Reading a Nanobody Interface on a Class A Beta-Lactamase Domain, One Mutant at a Time

Target, a class A beta-lactamase catalytic domain from Enterococcus: MIVEEDLVNVWQGLIETYAEQLAMGILIQDGQDILFSYQAEKLFPAASTIKLGIALYIAEHEVDTSKTVTLKTRVAGAGVLHLLTEKSTWQIAELIQLMLSVSDNTAANALIDYYGMATMQSWLHHRYPSANVQRYFMDFHSDKQNTLSAHDATRMIADIFKPKTGSNQHVYDLMKDSLANQQFREGIFASVTEKDIPQLQLYNKNGTLDGIYHDVGRIVYQERNYNFAIFTEQNTNSQPMIGQQFLQQFGAAFFVKILS
Starting binder, a nanobody: QVQLVESGGGLVQAGGSLRLSCAASGSTSGIYLMGWYRQAPGKQRDFLAVILSNGIAFYADSVKGRFTISRDNAKNTAYLQMNSLKVEDTAVYYCAAEIWSPDYPKYWGQGTQVTVSS

The two are predicted to dock like this:
């Protein structure tokens, strides 16, 4: 009680400190309970956080991830497939892993193209009303945006970690493993490492664009679990990296409570 | 903002081994992958290997089994262990790094010559 109230006061103070520089959307769950909420329904440019939704679509519609996709295009930004030009054919499982662990934009675009953007968008928007997948990654000429809210991002995490039975279980296990092997840990998780803390397990998918810094994930410590989504968008006059600084301070306070 | 310096190149007989190093300096905390490429005279630059910060590596088929990429995050250094070298491996070897930031900028070293003699 007292430690939890102190954490919420720290977070509220942090929001007030950054309020003139950042738009923020936040949802934190302790198990199934809302621990903290701030503009959780606010819509943001999703950046790479929408890749959670892409993976969820596949997990719900695909039972054989050994099937292969031939890459038609390669795009810059995060990932490794733009480097691996000699191999054009990849398993769906490999593309999911790369999309989630290193935010591979070529992998994400190949999966969108293989399943069909309109089909994926219709399912995502129905299941998660704030979610839109309306453009390919690295397509900065499009008038359309991929969008997500903290509320729906947190629901995506909860759905990924919900116990599963049936033929698609291995796809959900792959998604969890991919989020555990996340290469981009400089946001909420910047102050901790699983290596030094027994029984700590960390899962995340970040999202980064110019002036946009999001982090979405799950923290498991001993028998407690937390789902989180923190979305930030800075105004054009803000200092560089201000959203990342917010994520790092928010996370540092969070882990003081979790590890106490 | 990242500078890459390759070392360890030189002359080696076919069947031999070399270990290349690539030291990164500058704003290195955001490097999420490091990789090795090579360019033989009159050829395009070829991808060889890439390694992620957690140690997961990917290889071109042409070098799989003979070359091993590794990385020491504390030293911001990537290594390429090259075994069973062939005359066809003669090239300038380049290190590359990609930075976690909105543009994912790429940085290249100046290259180190590897010459394999029969």

Class A beta-lactamases are enzymes that break down penicillin-type antibiotics. No laboratory test stands behind this account: the structures and the effects on binding are all computed. Residues are numbered sequentially along each chain as shown, not by an antibody scheme.

In the starting model, the binder's second loop (CDR2) covers a largely nonpolar patch of the target. Binder Val50 meets target Leu83, Leu52 meets Val102 and Gln183, and Phe58 meets Val80, Leu84 and Leu98. Framework residue Phe47 adds contacts with Leu83 and Leu84. Nearby, binder Asn54 reaches target Gln183. Tyr32 in CDR1 and Trp100 in CDR3 both touch target Phe184, and Trp100 also meets Tyr213 and Gln244. Each mutant below is compared with the running best, which at first is the starting binder.

1. The first mutant is p.Tyr32Phe + p.Trp100Phe. In the binder, Tyr32 rests on target Phe184, while Trp100 spans Phe184, Tyr213 and Gln244. What is modeled in this case is a double substitution, and it appears to impair binding to the target. The model settles on no clear placement for either new ring, so the contacts cannot explain the result. Both replacements stay aromatic but lose a polar group, which may matter; the pair does not show which change costs more. The starting binder remains the running best.

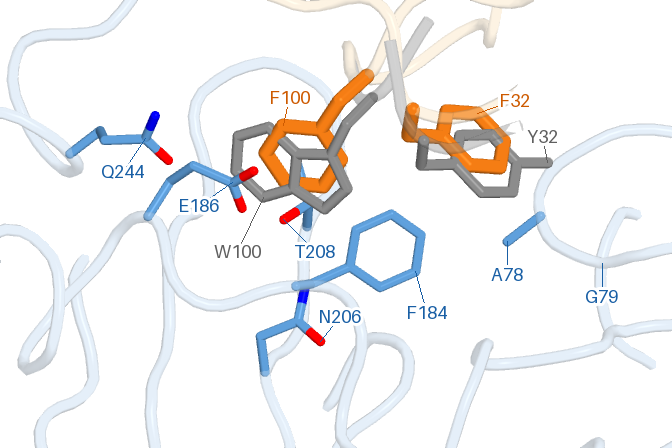
p.Tyr32Phe + p.Trp100Phe near target residues Phe184, Glu186, Thr208 and Gln244, with old side chains in gray, new ones in orange and the target's residues in blue. The close-ups each come from a single predicted structure, whose polar contacts are dashed; some don't hold up in repeat predictions, and the text doesn't count them.

2. Next comes p.Leu52Asn, in CDR2. Leu52 lies against target Val102 and Gln183. In the event of p.Leu52Asn, affinity for the target will probably decrease, and by a large margin. No reliable position emerges for Asn52, so its contacts stay unknown. A likely reason is that a polar amide is a poor substitute for a nonpolar side chain beside Val102. The substitution is dropped.

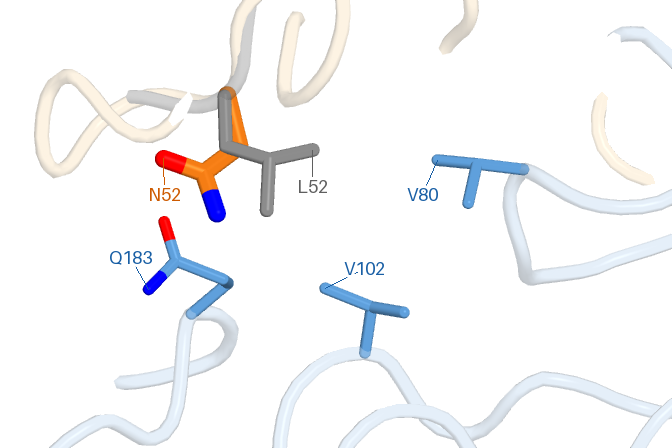
p.Leu52Asn laid onto the earlier design's pose, with target residues Val80, Val102 and Gln183.

3. The next mutant is p.Val50Phe + p.Phe58Leu, again in CDR2. Val50 touches target Leu83, and Phe58 fills a space lined by Val80, Leu84 and Leu98. For this variant, predicted affinity for the target relative to the running best falls steeply. The new side chains have no dependable modeled placement. One side chain grows while the other shrinks, so the fit to the nonpolar patch may suffer, though the pair cannot say at which position. The starting binder is kept.

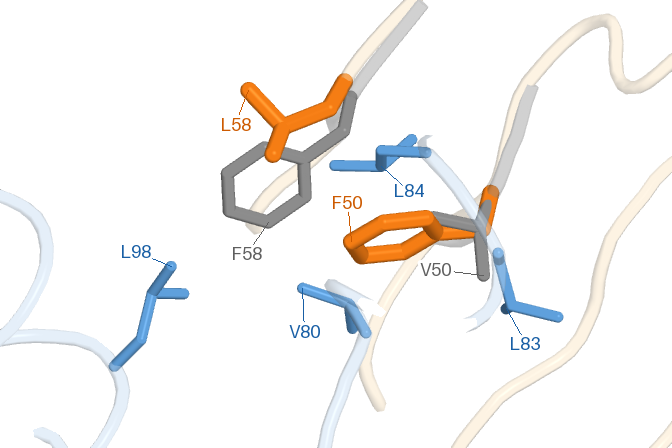
p.Val50Phe + p.Phe58Leu laid onto the earlier design's pose, with target residues Val80, Leu83, Leu84 and Leu98.

4. Now p.Asn54Arg is tried. Asn54, in CDR2, hydrogen-bonds to target Gln183 and rests against it. Adding p.Asn54Arg to the binder should make binding much tighter, according to the model. The Arg54 side chain hydrogen-bonds to the backbone of target Ala180 and Gln182 and forms a salt bridge with Glu194. It also lies against Gln183 and Arg185, the latter a neighbor of like charge, and the backbone of residue 54 hydrogen-bonds to Gln183. Nearby, binder Ser53 gains a hydrogen bond to the backbone of Gln183, and Ile56 gains contact with Gln183. Greater length and positive charge may both help; this mutant does not separate them. Arg54 is carried forward in the new running best.

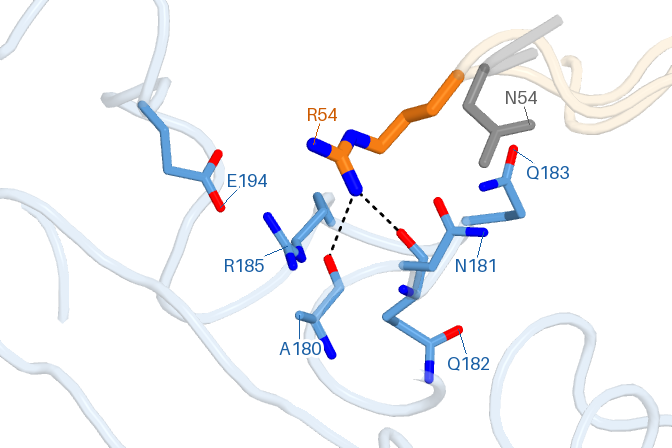
p.Asn54Arg with target residues Ala180, Gln182, Gln183, Arg185 and Glu194.

5. With Arg54 in place, p.Val50Leu revisits the CDR2 residue that touches target Leu83. The substitution leaves the predicted hold of the binder on the target, versus the running best, looser. Yet Leu50 touches both Val80 and Leu83, and binder Tyr32 gains a hydrogen bond to the backbone of target Gly79. The contact list therefore does not account for the loss; the extra bulk may simply fit less well. Val50 stays.

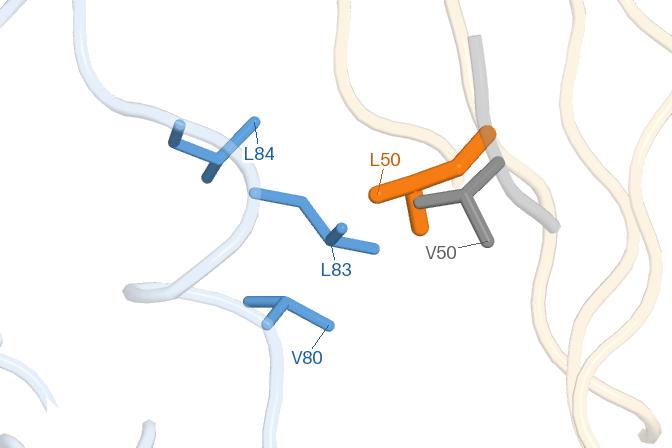
p.Val50Leu with target residues Val80, Leu83 and Leu84.

6. Two positions change in p.Arg54Glu + p.Trp100His. Arg54 makes the contacts described above, including the salt bridge with target Glu194. Trp100 now lies against target Phe184, Asn206 and Thr208, with a hydrogen bond to Thr208. The interface of this mutant is likely worse than that of the running best. Glu54 keeps the backbone hydrogen bond to Gln183 and its contacts with Gln183 and Arg185, but loses the salt bridge and the side chain's hydrogen bonds. His100 touches Phe184 and hydrogen-bonds to Glu186. A negative charge near Glu194 is a plausible problem, but the histidine may share the blame. Neither substitution is kept.

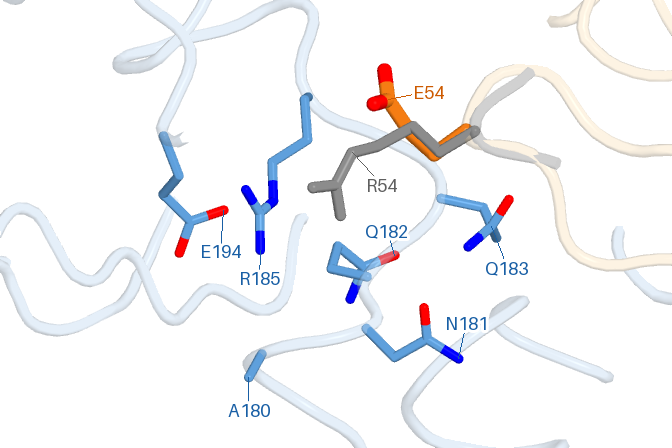
p.Arg54Glu with target residues Ala180, Gln182, Gln183, Arg185 and Glu194.

7. The next mutant is p.Gly30Arg + p.Ile56Met. Gly30, in CDR1, only just comes near target Glu186, while Ile56, in CDR2, lies against Asn181 and Gln183. What is modeled here appears to enhance binding to the target. Arg30 rests on target Met241. Met56 touches Ser101 and Gln183, and its backbone hydrogen-bonds to Gln183. Binder Trp100 shifts its contacts, gaining Tyr213 and Met241 while losing Phe184. Longer side chains at both positions may cover more of the target, but the share of each is unresolved. Arg30 and Met56 join Arg54 in the running best.

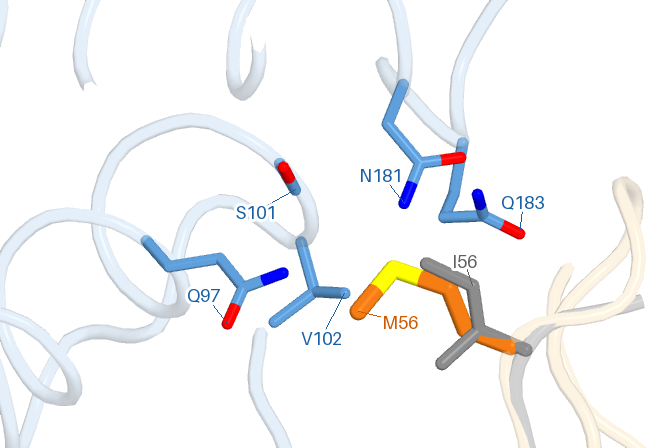
p.Ile56Met with target residues Gln97, Ser101, Asn181 and Gln183.

8. A single substitution, p.Tyr32Arg, returns to CDR1, where Tyr32 lies on target Phe184. In the event of p.Tyr32Arg, affinity for the target will probably stay put. Arg32 keeps the contact with Phe184 and adds a salt bridge with Glu186 and a hydrogen bond to Thr208. Perhaps the gain in charge pairing is offset by the loss of the aromatic ring. With no predicted advantage, Tyr32 is retained.

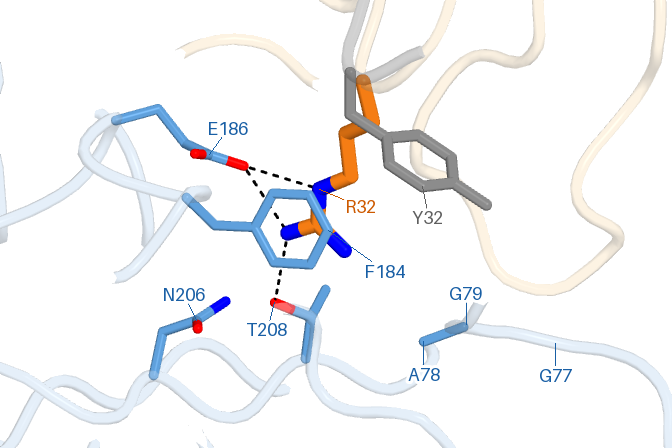
p.Tyr32Arg with target residues Phe184, Glu186, Asn206 and Thr208.

9. In CDR3, p.Trp100Gln replaces a large aromatic residue that touches target Glu186, Tyr213, Met241 and Gln244. For the p.Trp100Gln variant, predicted affinity for the target relative to the running best stays level. Gln100 instead touches Phe184 and hydrogen-bonds to Thr208. That polar contact may make up for the lost aromatic surface. Trp100 remains in the running best.

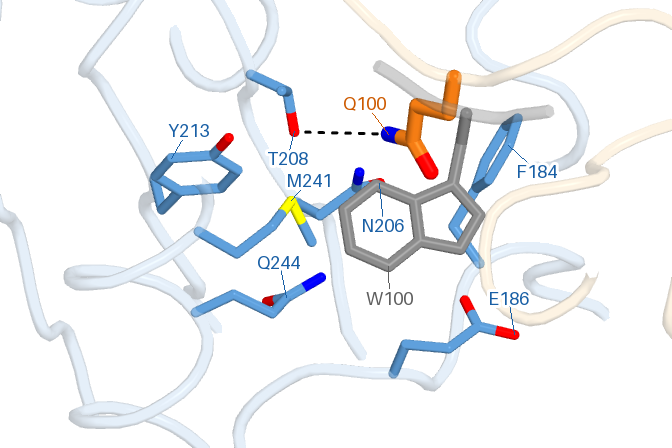
p.Trp100Gln with target residues Phe184, Glu186, Thr208, Tyr213, Met241 and Gln244.

10. The CDR1 substitution p.Ser29Lys alters a residue that sits at the margin of the interface, only loosely near target Glu186. Adding p.Ser29Lys to the binder should make binding no different. Lys29 finds no lasting contact with the target, which fits the flat result. Elsewhere, binder Met56 gains contact with Gln97 and Trp100 with Phe184, without a predicted benefit. Ser29 stays.

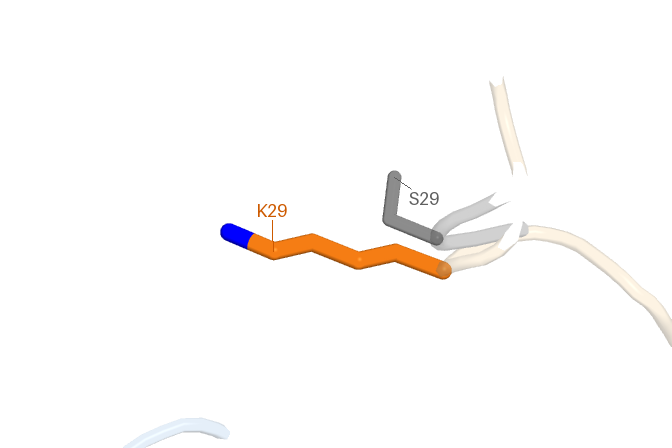
p.Ser29Lys, with no target residue close enough to be drawn.

11. The double mutant p.Arg30Gly + p.Arg54Asp changes two arginines. Arg30 rests on target Met241; Arg54 bonds around Ala180, Gln182 and Gln183 and pairs with Glu194. The mutant leaves the predicted hold of the binder on the target, versus the running best, far looser. Gly30 has no stable contact. Asp54 hydrogen-bonds to Gln183 and touches it, but no longer reaches Arg185 or pairs with Glu194. Backbone hydrogen bonds from binder Gly55 and Met56 to Gln183 also disappear, despite new contacts from Trp100 to Phe184 and Pro102 to Thr208. A short, negative side chain seems ill suited to position 54, although the loss of Arg30 may contribute. Both arginines stay.

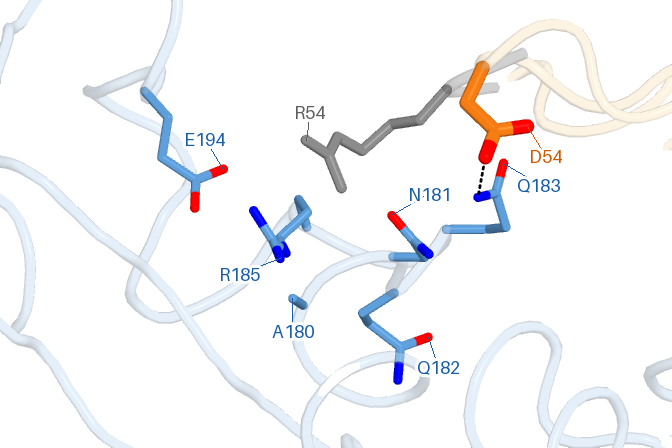
p.Arg54Asp with target residues Ala180, Gln182, Gln183, Arg185 and Glu194.

12. Position 58 is tested alone in p.Phe58Ala. Phe58 touches target Val80, Leu84 and Leu98. The mutant's interface is likely worse than that of the running best. Ala58 keeps only the contact with Leu84. The backbone hydrogen bond from binder Asp61 to target Glu86 and the contact between Trp100 and Met241 are also lost. The small side chain probably leaves too much nonpolar surface uncovered. Phe58 is retained.

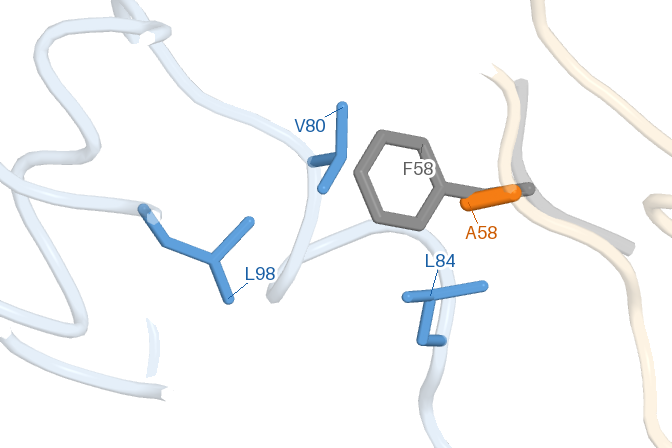
p.Phe58Ala with target residues Val80, Leu84 and Leu98.

13. The mutant p.Tyr32Arg + p.Leu52Phe combines a substitution already seen with a new one. Tyr32 lies on target Phe184, and Leu52 on Val102 and Gln183. What is modeled in this case appears to enhance binding to the target. Arg32 touches Phe184 and Glu186 and forms a salt bridge with Glu186. Phe52 touches Val80, Val102, Gln183 and Phe184. Because p.Tyr32Arg alone is predicted to be neutral in the same background, the gain points to the larger, aromatic Phe52, or to the two acting together. Arg32 and Phe52 enter the running best alongside Arg30, Arg54 and Met56.

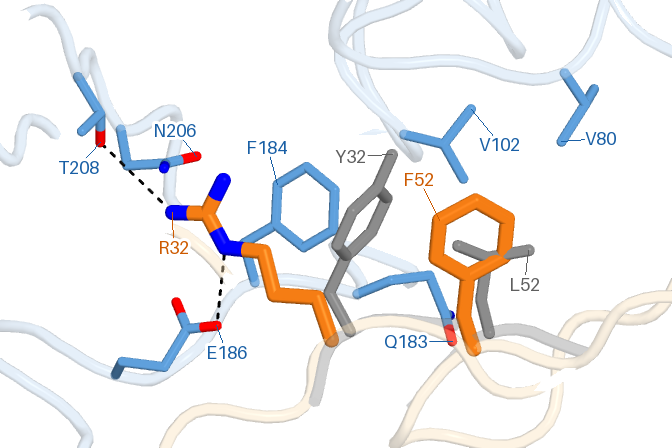
p.Tyr32Arg + p.Leu52Phe with target residues Val80, Val102, Gln183, Phe184 and Glu186.

14. In p.Arg54Gln, the charge at position 54 is removed while much of the length remains. Arg54 still has its hydrogen bonds around Ala180, Gln182 and Gln183 and its salt bridge with target Glu194. In the event of p.Arg54Gln, affinity for the target will probably hold steady. Gln54 keeps the backbone hydrogen bond to Gln183 and the contacts with Gln183 and Arg185, but not the salt bridge. Losing that attraction may be balanced by relief from the like charge of Arg185. Arg54 is kept.

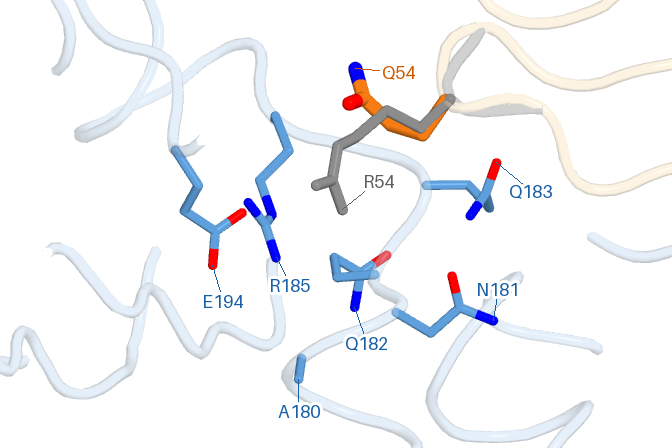
p.Arg54Gln with target residues Ala180, Gln182, Gln183, Arg185 and Glu194.

The overall best is therefore the thirteenth mutant, carrying p.Gly30Arg + p.Tyr32Arg + p.Leu52Phe + p.Asn54Arg + p.Ile56Met. It is predicted to bind far better than the starting binder.

Final binder: QVQLVESGGGLVQAGGSLRLSCAASGSTSRIRLMGWYRQAPGKQRDFLAVIFSRGMAFYADSVKGRFTISRDNAKNTAYLQMNSLKVEDTAVYYCAAEIWSPDYPKYWGQGTQVTVSS

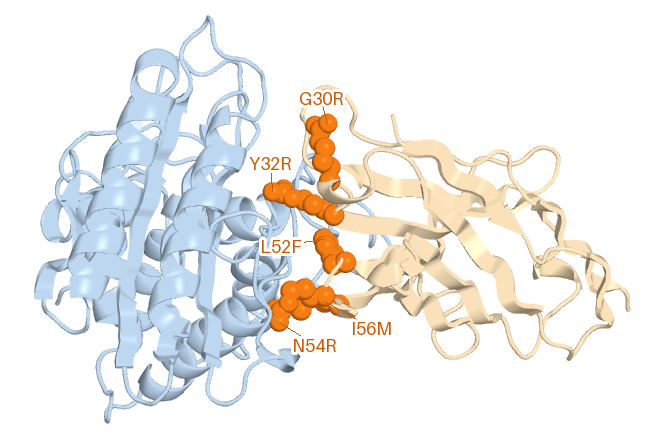
The whole final complex, with the target in pale blue, the binder in pale orange and the side chains that differ from the start as orange spheres.

What does this target want from a binder? The predictions favor a nonpolar CDR2 core. Position 58 needs a large aromatic such as Phe, since Ala weakens the modeled interface and Leu appears only in a losing pair. Position 50 favors compact Val; Leu is predicted to be worse, and Phe fails alongside another change. Position 52 suits a nonpolar side chain, probably Phe, and should not be given Asn.

Position 54 favors a long side chain that can reach along the target's Gln183 and Arg185. Arg and Gln are predicted to be equivalent there, so the salt bridge with Glu194 is not clearly essential. Acidic residues are best avoided, though both were tested only in pairs. At position 56, Met is promising, but its benefit is not separated from that of Arg30, which has no clear contact in the final model.

Around the target's Phe184 and Glu186, position 32 accepts Tyr or Arg, and position 100 accepts Trp or Gln, with little predicted difference. Phe at both positions together is unfavorable, and His at 100 is doubtful because it was tried only beside Glu54. Position 29 offers little to gain from Lys. Overall, the predictions favor filling the nonpolar patch snugly, keeping reach at position 54 and keeping negative charge away from Glu194.